# Designing a nanobody against HspQ

The target is heat shock protein HspQ from Alphaproteobacteria: MQFSETKFYIGQIINHKRFNYRGVIIDVDLSYSGTEEWYLKMAKSKPSKEQPWYYVIVNNSEIETYVAESNINIDRTGLPINHPQIYTYFDDLTSEGYILKNNNLT

The starting nanobody, numbered sequentially along its chain: QVQLQESGGGLVQAGGSLRLSCAASGGTSSIFMTAWFRQAPGKAREFAAGISFNGGYIDYEDSVKGRFTISRDNAKNTMYLQMNSLKPEDTAVYYCAAAKSLYAFGVTGEEDYDYWGKGTQVTVSS

Co-folded model of the target and the binder:
């Protein structure tokens, strides 16, 4: 039985601890849901599968990532995210992060 | 369709300096990571230095720390390797590599990189 409370939420701006990029969370899995092949190709640290994993669109890029909760922190800058898909997911930036487009605030 | 072209290699005396360039073209907007690998005669190709697309992550192999400096010029899609205090053991073919995948946590293995240049020879004479 592995329930995780998530530390972060959809629309929250985060910083990746290792690569020092900013991004905004667009979706979350409560545990790792990728393939075993992909996981085994991960760095030697191999973050636990039994934690939340987040889909993130990356600031100043066209990039999307899939990252373990243990590898990210809350963004401390408060600056907007520049990504061509930002309007696909979100409306405006608030003190709590981005708000999901079309009232889907869940 | 990412294409990588190295330049700046050559012959230099020990203690000298060289600056390598890696120009990237085609499909470059999704490149997450770029790196230099080198292959000395009779040895496997090994990681030398790497830099993320935004410069926020930089890593060096221990043997080059303090002597080599990696950098990027984002406007030109070009990565550089400044090599100072060169030693004969730095003699190798230097390869530029790039990765578009962000799902790999490794950045020092050949398998972590999707695109490769043809290499440029660096020869350090004693």
């Amino acid at each position: 039985m592995q329930f995780s409370e998530t530390k972060f939420y959809i629309g929250q701006i985060i910083n990746h601890k290792r690569f020092n990029y900013r991004g905004v969370i667009i979706d979350v899995d409560l545990s790792y849901s990728g393939t075993e092949e992909w996981y085994l190709k991960m760095a030697k640290s191999k973050p636990s599968k039994e934690q939340p994993w987040y889909y993130v669109i990356v600031n100043n890029s066209e990039i999307e990532t899939y990252v373990a909760e243990s590898n990210i922190n809350i963004d401390r800058t408060g600056l907007p995210i520049n990504h061509p898909q930002i309007y696909t997911y979100f409306d405006d930036l608030t003190s709590e992060g981005y708000i999901l487009k079309n009232n889907n605030l869940t | 369709q990412v294409q990588l072209q190295e330049s700046g290699g050559g012959l230099v005396q020990a203690g000298g300096s060289l600056r390598l360039s890696c120009a990237a073209s085609g499909g470059t907007s999704s490149i997450f990571m770029t790196a230099w690998f080198r292959q000395a005669p009779g040895k496997a190709r090994e990681f030398a230095a790497g830099i993320s697309f935004n410069g926020g992550y930089i890593d060096y192999e221990d043997s080059v720390k303090g002597r080599f400096t990696i950098s990027r010029d984002n406007a030109k899609n070009t990565m550089y390797l400044q090599m100072n205090s060169l030693k004969p053991e730095d003699t190798a073919v230097y390869y530029c590599a790039a990765a578009k995948s962000l799902y790999a946590f490794g950045v020092t293995g050949e398998e972590d990189y999707d695109y490769w240049g043809k290499g440029t020879q660096v020869t350090v004479s004693s």

All structures and outcomes here are computed predictions, not laboratory measurements.

## Trial 1: F53D, Y57E, D112E

If these mutations enter the starting design, our template, is binding predicted to drop? Yes, sharply, and no reliable complex forms. In the template, Phe53 rests on the target's Tyr21 and Val58, and Tyr57 on its Arg18 and Phe19. Carboxylates probably replace these rings poorly. The binder's Asp112 only grazes the target's Lys41.

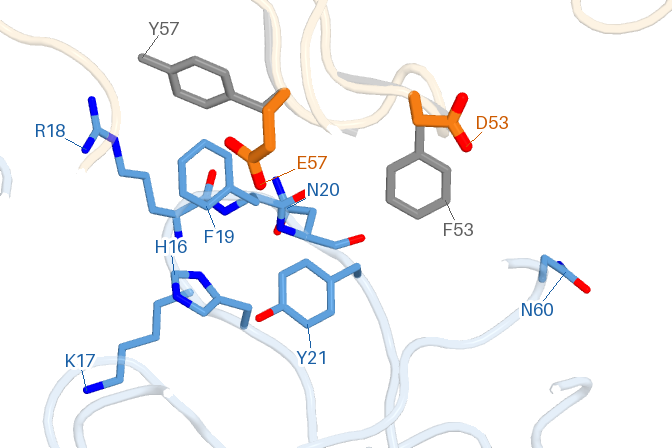
Y57E and F53D overlaid on the earlier pose near target Arg18, Phe19 and Tyr21, with old side chains gray, new ones orange and target residues blue. Only one of the repeated predictions is pictured each time, with dashes for its possible hydrogen bonds; a bond that most other predictions lack is treated as absent in the text.

## Trial 2: F53M, G106L, D112G

Which way would binding move with these mutations? Far downward, the prediction says, with the binder's placement uncertain. Methionine keeps position 53 greasy but lacks a flat ring, while leucine may crowd the spot where Gly106 skims the target's Met42 and Ala43.

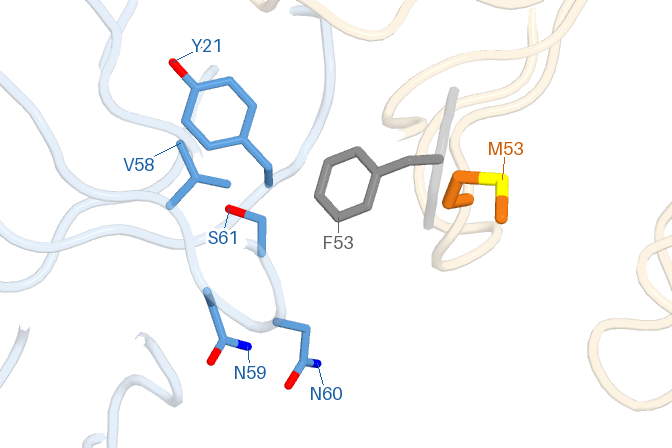
F53M beside target Tyr21 and Val58.

## Trial 3: F53L, Y103M, F105L

How does this variant compare with the template? It is predicted to bind much more weakly, without settling into a credible pose. Three rings go at once, including Tyr103, which lies against the target's Trp38 and Tyr66. Staying hydrophobic is apparently not enough.

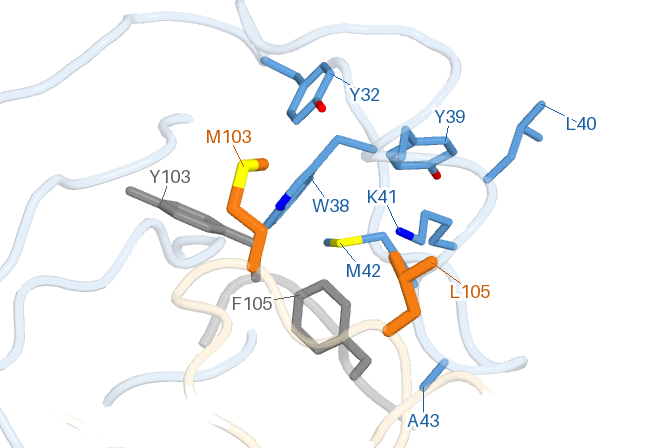
F105L and Y103M overlaid on the earlier pose near target Trp38 and Met42.

## Trial 4: S30G, G56P, Y57V

Do these mutations reduce predicted affinity? Yes, greatly, leaving no dependable complex. The binder's Ser30 has little contact to lose, but Gly56 hydrogen-bonds through its backbone to the target's Asn20. Proline restricts that backbone and removes its amide hydrogen, and valine probably covers less of the target's Arg18 and Phe19 than tyrosine.

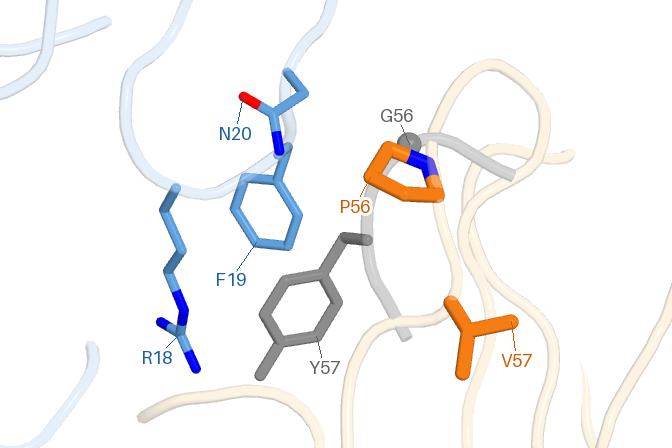
G56P and Y57V overlaid on the earlier pose near target Arg18, Phe19 and Asn20.

## Trial 5: S29R, L102G, F105D

Assume these three are introduced. Is binding predicted to drop? No, it is predicted to rise, and this variant becomes the template.

The binder's Ser29 offers the target's Glu62 a hydrogen bond; Arg29 makes a salt bridge and a backbone bond to it. Gly102 gives up leucine's packing on the target's Ile63 and Thr65.

Asp105 keeps phenylalanine's backbone bond to the target's Arg18 and adds a salt bridge there. It also hydrogen-bonds to the target's Ser45 side chain and the backbones of Met42, Lys44 and Ser45, while the binder's Glu111 and Asp112 now pair with Lys44. A small acid seems well matched to this basic, donor-rich patch, though the three mutations share the credit.

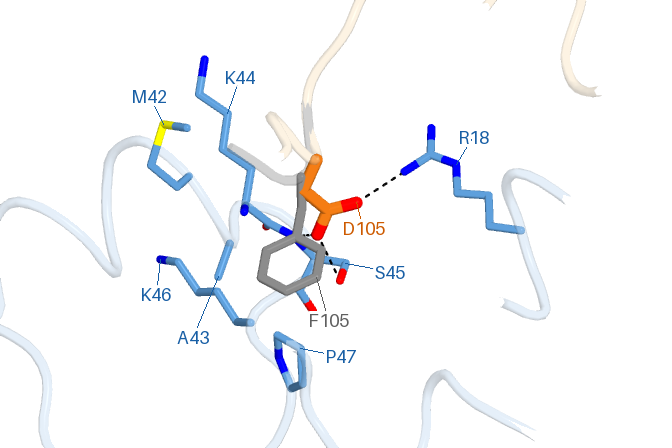
F105D among target Arg18, Met42, Lys44 and Ser45.

## Trial 6: S30A, S52F, D105S

Where would binding go if the template acquired these? Most likely steeply down, with no trustworthy pose. Serine lacks the charge and reach behind Asp105's network. Phenylalanine also adds bulk where the binder's Ser52 just brushes the target's Phe19, so the cause is not isolated.

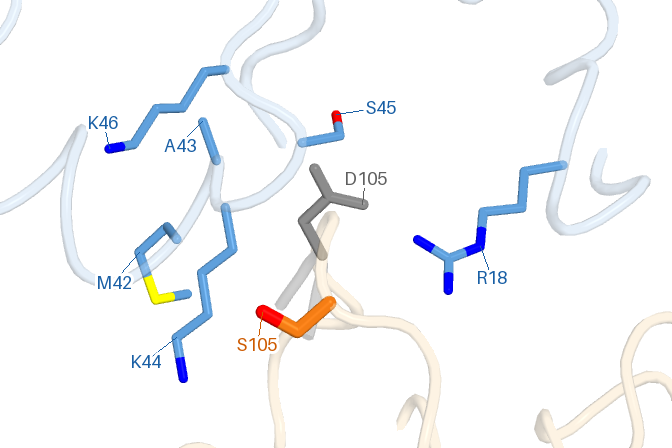
D105S overlaid on the earlier pose near target Arg18, Lys44 and Ser45.

## Trial 7: F32M, F53V, A104D

How does this variant bind relative to the template? Far more weakly, by prediction, and its position is unresolved. The binder loses Phe32's ring against the target's Phe19, Tyr21 and Ile63, along with Phe53's. Asp104 may also be unwelcome beside the target's nonpolar Met42.

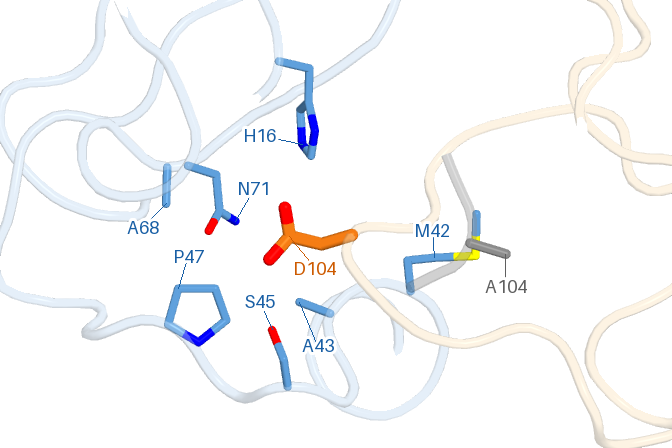
A104D overlaid on the earlier pose near target His16 and Met42.

## Trial 8: A99Q, S101G, E111D

Do these mutations lower predicted affinity? No, they raise it, and all three join the template. The contacts do not explain why. Binder position 99 makes no lasting contact either way, Gly101 loosens serine's packing on the target's Ile63, and Asp111 only grazes the target's Lys44, where glutamate makes a salt bridge.

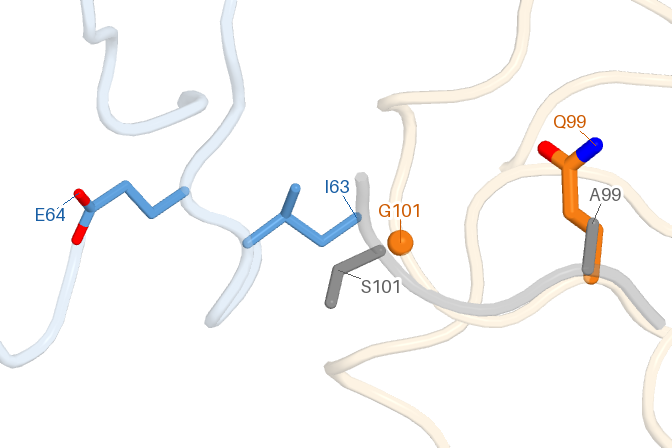
S101G and A99Q near target Ile63 and Glu64.

## Trial 9: G56F, A104L, G106Y

Suppose the template gains these. Is binding predicted to fall? Yes, it falls. The binder's Phe56 trades glycine's backbone bond to the target's Asn20 for packing. Leu104 meets the target's Met42, as alanine already does, and Tyr106 leans on its Lys44 and Ser45. Added contact brings no benefit, perhaps because large nonpolar groups suit this largely polar rim poorly.

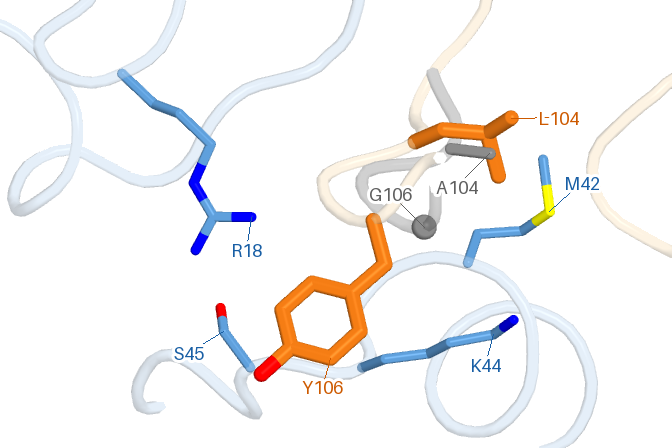
A104L and G106Y near target Met42, Lys44 and Ser45.

## Trial 10: N54T, Y103N, A104N

In which direction would these move binding? Probably nowhere: the prediction stays about level, and the template is kept. Thr54 loses asparagine's bond to the backbone of the target's Asn20. Position 103 leaves the target's Trp38 and Met42 to hydrogen-bond with His16 and pack on Thr65 and Val67, while Asn104 stays on Met42. The binder's Phe53 shifts from the target's Tyr21 to Ser61. Gains and losses may cancel.

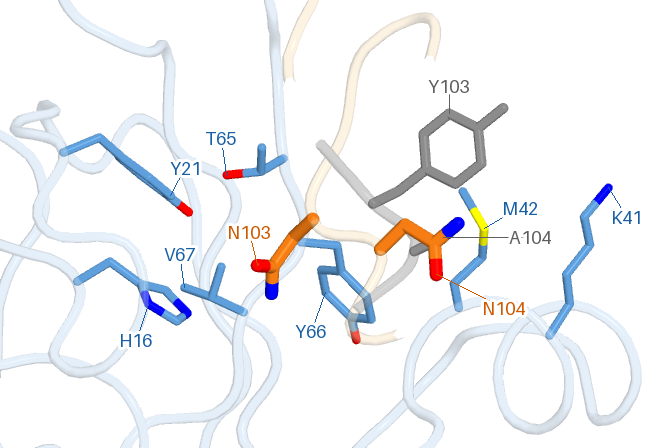
Y103N and A104N near target His16, Met42, Thr65 and Val67.

## Trial 11: F32W, Y103Q, A104V

How does this variant measure up to the template? Its predicted binding is much weaker, which the contacts do not explain. Trp32 keeps phenylalanine's partners and adds the target's Val58. Gln103 leaves the target's Trp38 and Met42 for His16, Phe19, Tyr21 and Thr65, and Val104 still meets Met42. Touching more residues need not mean fitting better.

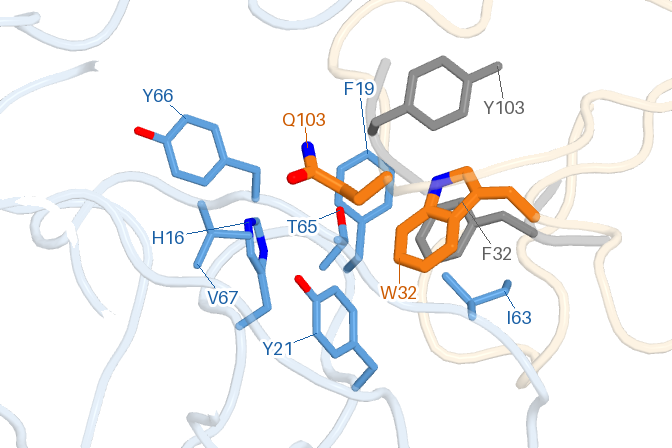
Y103Q and F32W near target His16, Phe19, Tyr21 and Thr65.

## Trial 12: G55S, G56K, Y103G

Do these mutations cost predicted affinity? No, they increase it, and the variant becomes the template. The binder's Ser55 makes no lasting contact, and Lys56 packs against the target's Asn20 in place of glycine's backbone bond. Gly103 only skims the target's Trp38 and Met42, where tyrosine packs. Glycines at 101 to 103 may let the CDR3 loop settle more easily, though no mutation is tested alone.

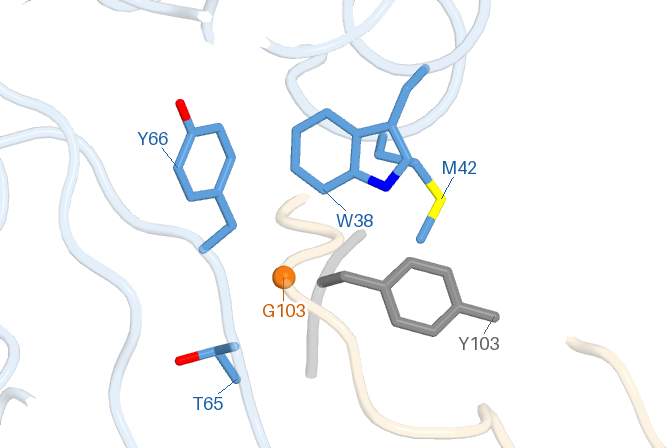
Y103G near target Trp38, Met42, Thr65 and Tyr66.

## Trial 13: R29T, Y57L, D105S

With these introduced, is binding predicted to drop? Yes, heavily, and no convincing complex emerges. Threonine cannot reproduce Arg29's salt bridge to the target's Glu62, leucine cannot supply Tyr57's hydroxyl for bonding to the target's Arg18, and serine is unlikely to sustain Asp105's network.

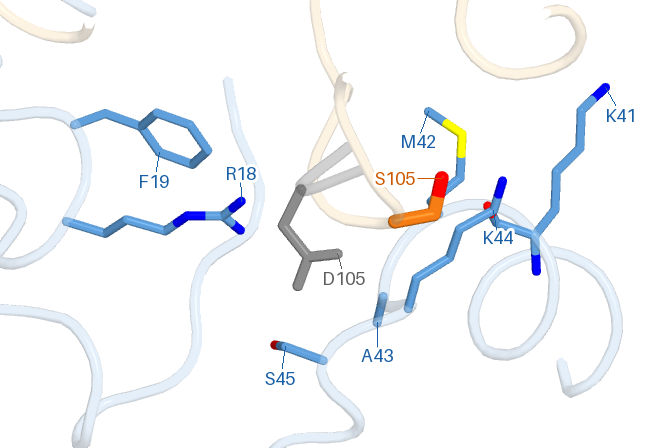
D105S overlaid on the earlier pose near target Arg18, Lys44 and Ser45.

## Trial 14: G103T, A104K, D105S

Which way would this set shift binding? Most likely far down, with the pose in doubt. Threonine stiffens the binder's glycine stretch, and lysine puts a long, charged chain where Ala104 meets the target's Met42. Every variant carrying D105S so far has lost its pose, suggesting that the aspartate matters.

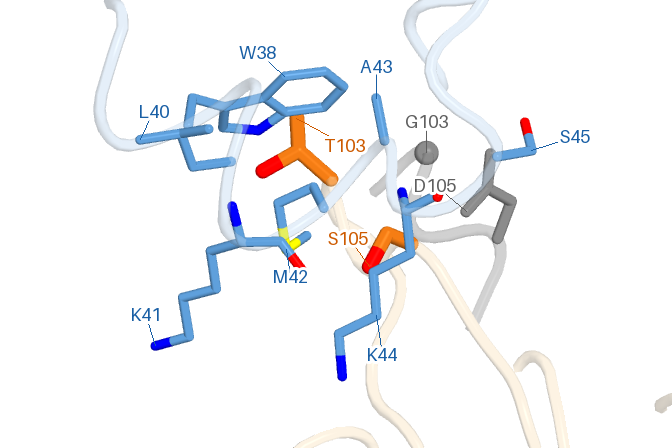
D105S and G103T overlaid on the earlier pose near target Trp38, Met42 and Ser45.

## Trial 15: N54D, Y57S, D111T

How does this variant's binding compare with the template's? It is predicted to be far weaker. Ser57 still bonds to the target's Arg18 but no longer packs on it, and position 54 remains peripheral. Thr111 forfeits the salt bridge that Asp111 makes to the target's Lys44 in this template. The binder's Phe53 slips off the target's Tyr21, and Asp105 loses its backbone bond to Arg18. A new salt bridge from the binder's Asp59 to Arg18 apparently cannot compensate.

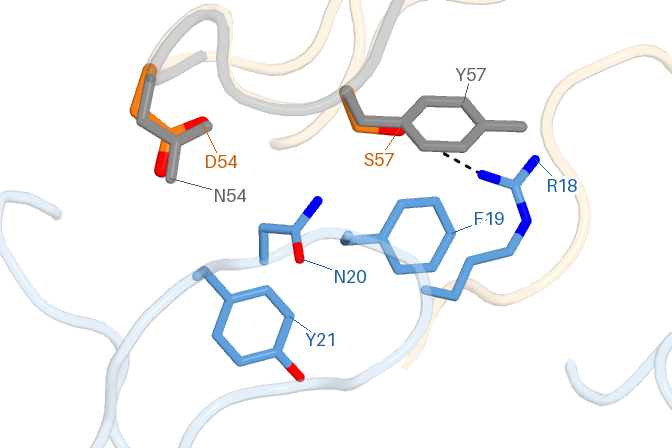
Y57S and N54D near target Arg18, Phe19 and Tyr21.

## Trial 16: F53G, G102A, G103Y

Do these mutations reduce predicted affinity? Yes, by a wide margin. Gly53 abandons the target's Tyr21 and Val58, a plausible cause, and the binder's Asp111 loses its bridge to the target's Lys44. Ala102 gains a backbone bond to the target's Thr65 and Tyr103 packs on its Met42, without rescuing the variant.

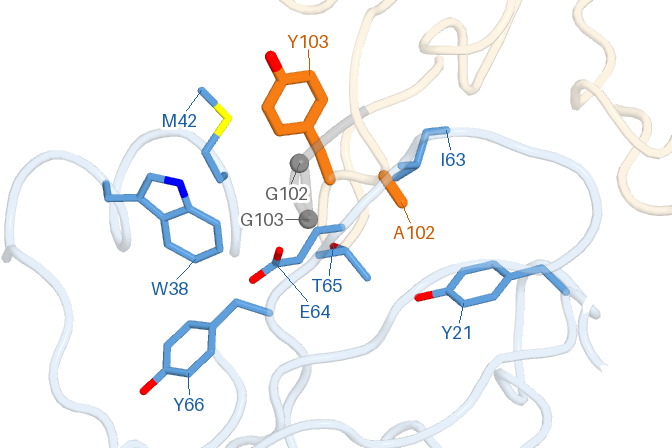
G103Y and G102A near target Trp38, Met42 and Thr65.

## Trial 17: N54S, G102P, G103I

Assume the template takes these on. Is binding predicted to decline? Yes, it declines. Ser54 loses asparagine's faint contacts. Pro102 and Ile103 both pack on the target's Thr65, with isoleucine also reaching Phe19, Tyr21 and Ile63. Meanwhile the binder's Phe32 loses Ile63 and its Phe53 loses Tyr21, so the bulkier loop may be competing with these rings.

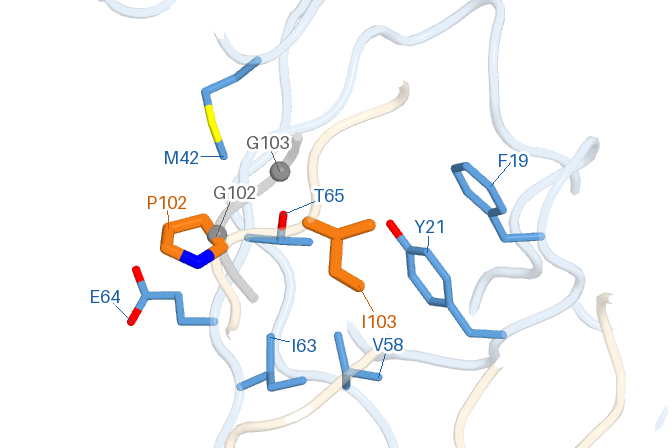
G103I and G102P near target Phe19, Tyr21, Ile63 and Thr65.

## Trial 18: D105E, G106D, D112W

Where would these mutations take binding? Strongly downward, in the prediction. Glu105 keeps the charge and still bonds to the target's Arg18, Met42 and Ser45, but loses the bonds to the Lys44 and Ser45 backbones, perhaps because it is too long. Asp106 packs on Lys44 without a salt bridge. Trp112 settles on the target's Lys41 and Met42, and both bridges from binder positions 111 and 112 to Lys44 disappear.

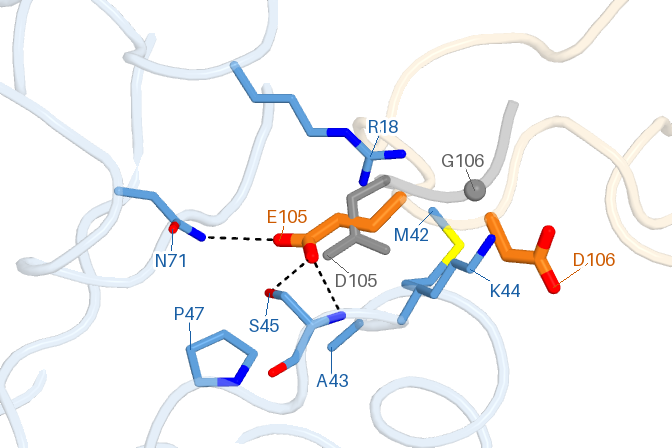
D105E and G106D near target Arg18, Lys44, Ser45 and Asn71.

## What HspQ wants from a binder

The best design comes from trial 12 and also carries the mutations of trials 5 and 8. It has a confidently modelled interface and is predicted to bind far better than the start.

Its sequence is: QVQLQESGGGLVQAGGSLRLSCAASGGTRSIFMTAWFRQAPGKAREFAAGISFNSKYIDYEDSVKGRFTISRDNAKNTMYLQMNSLKPEDTAVYYCAAQKGGGADGVTGEDDYDYWGKGTQVTVSS

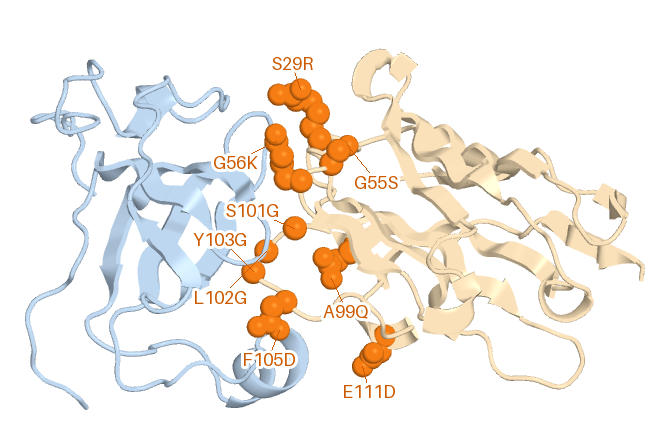
The final complex, with the target pale blue, the binder pale orange and side chains that differ from the start as orange spheres.

Because mutations arrive in groups, each position's role is an inference. The predictions favor aromatic rings at binder positions 32, 53 and 57: phenylalanines on the target's Phe19, Tyr21, Val58 and Ile63 patch, and tyrosine against its Arg18 and Phe19. The binder's Val107 adds packing on Phe19.

They also favor matched polar groups: Arg29 facing the target's Glu62, Asp105 bonding to its Arg18 and the Met42 to Ser45 stretch, and acids at 111 and 112 facing its Lys44. Small residues fare best in between, with glycines at binder positions 101 to 103 and alanine at 104.

The predictions argue against removing the rings at 53 or 57, swapping Asp105 for serine or glutamate, giving up the salt bridges to the target's Lys44, and adding bulk to CDR3 merely to make more contact.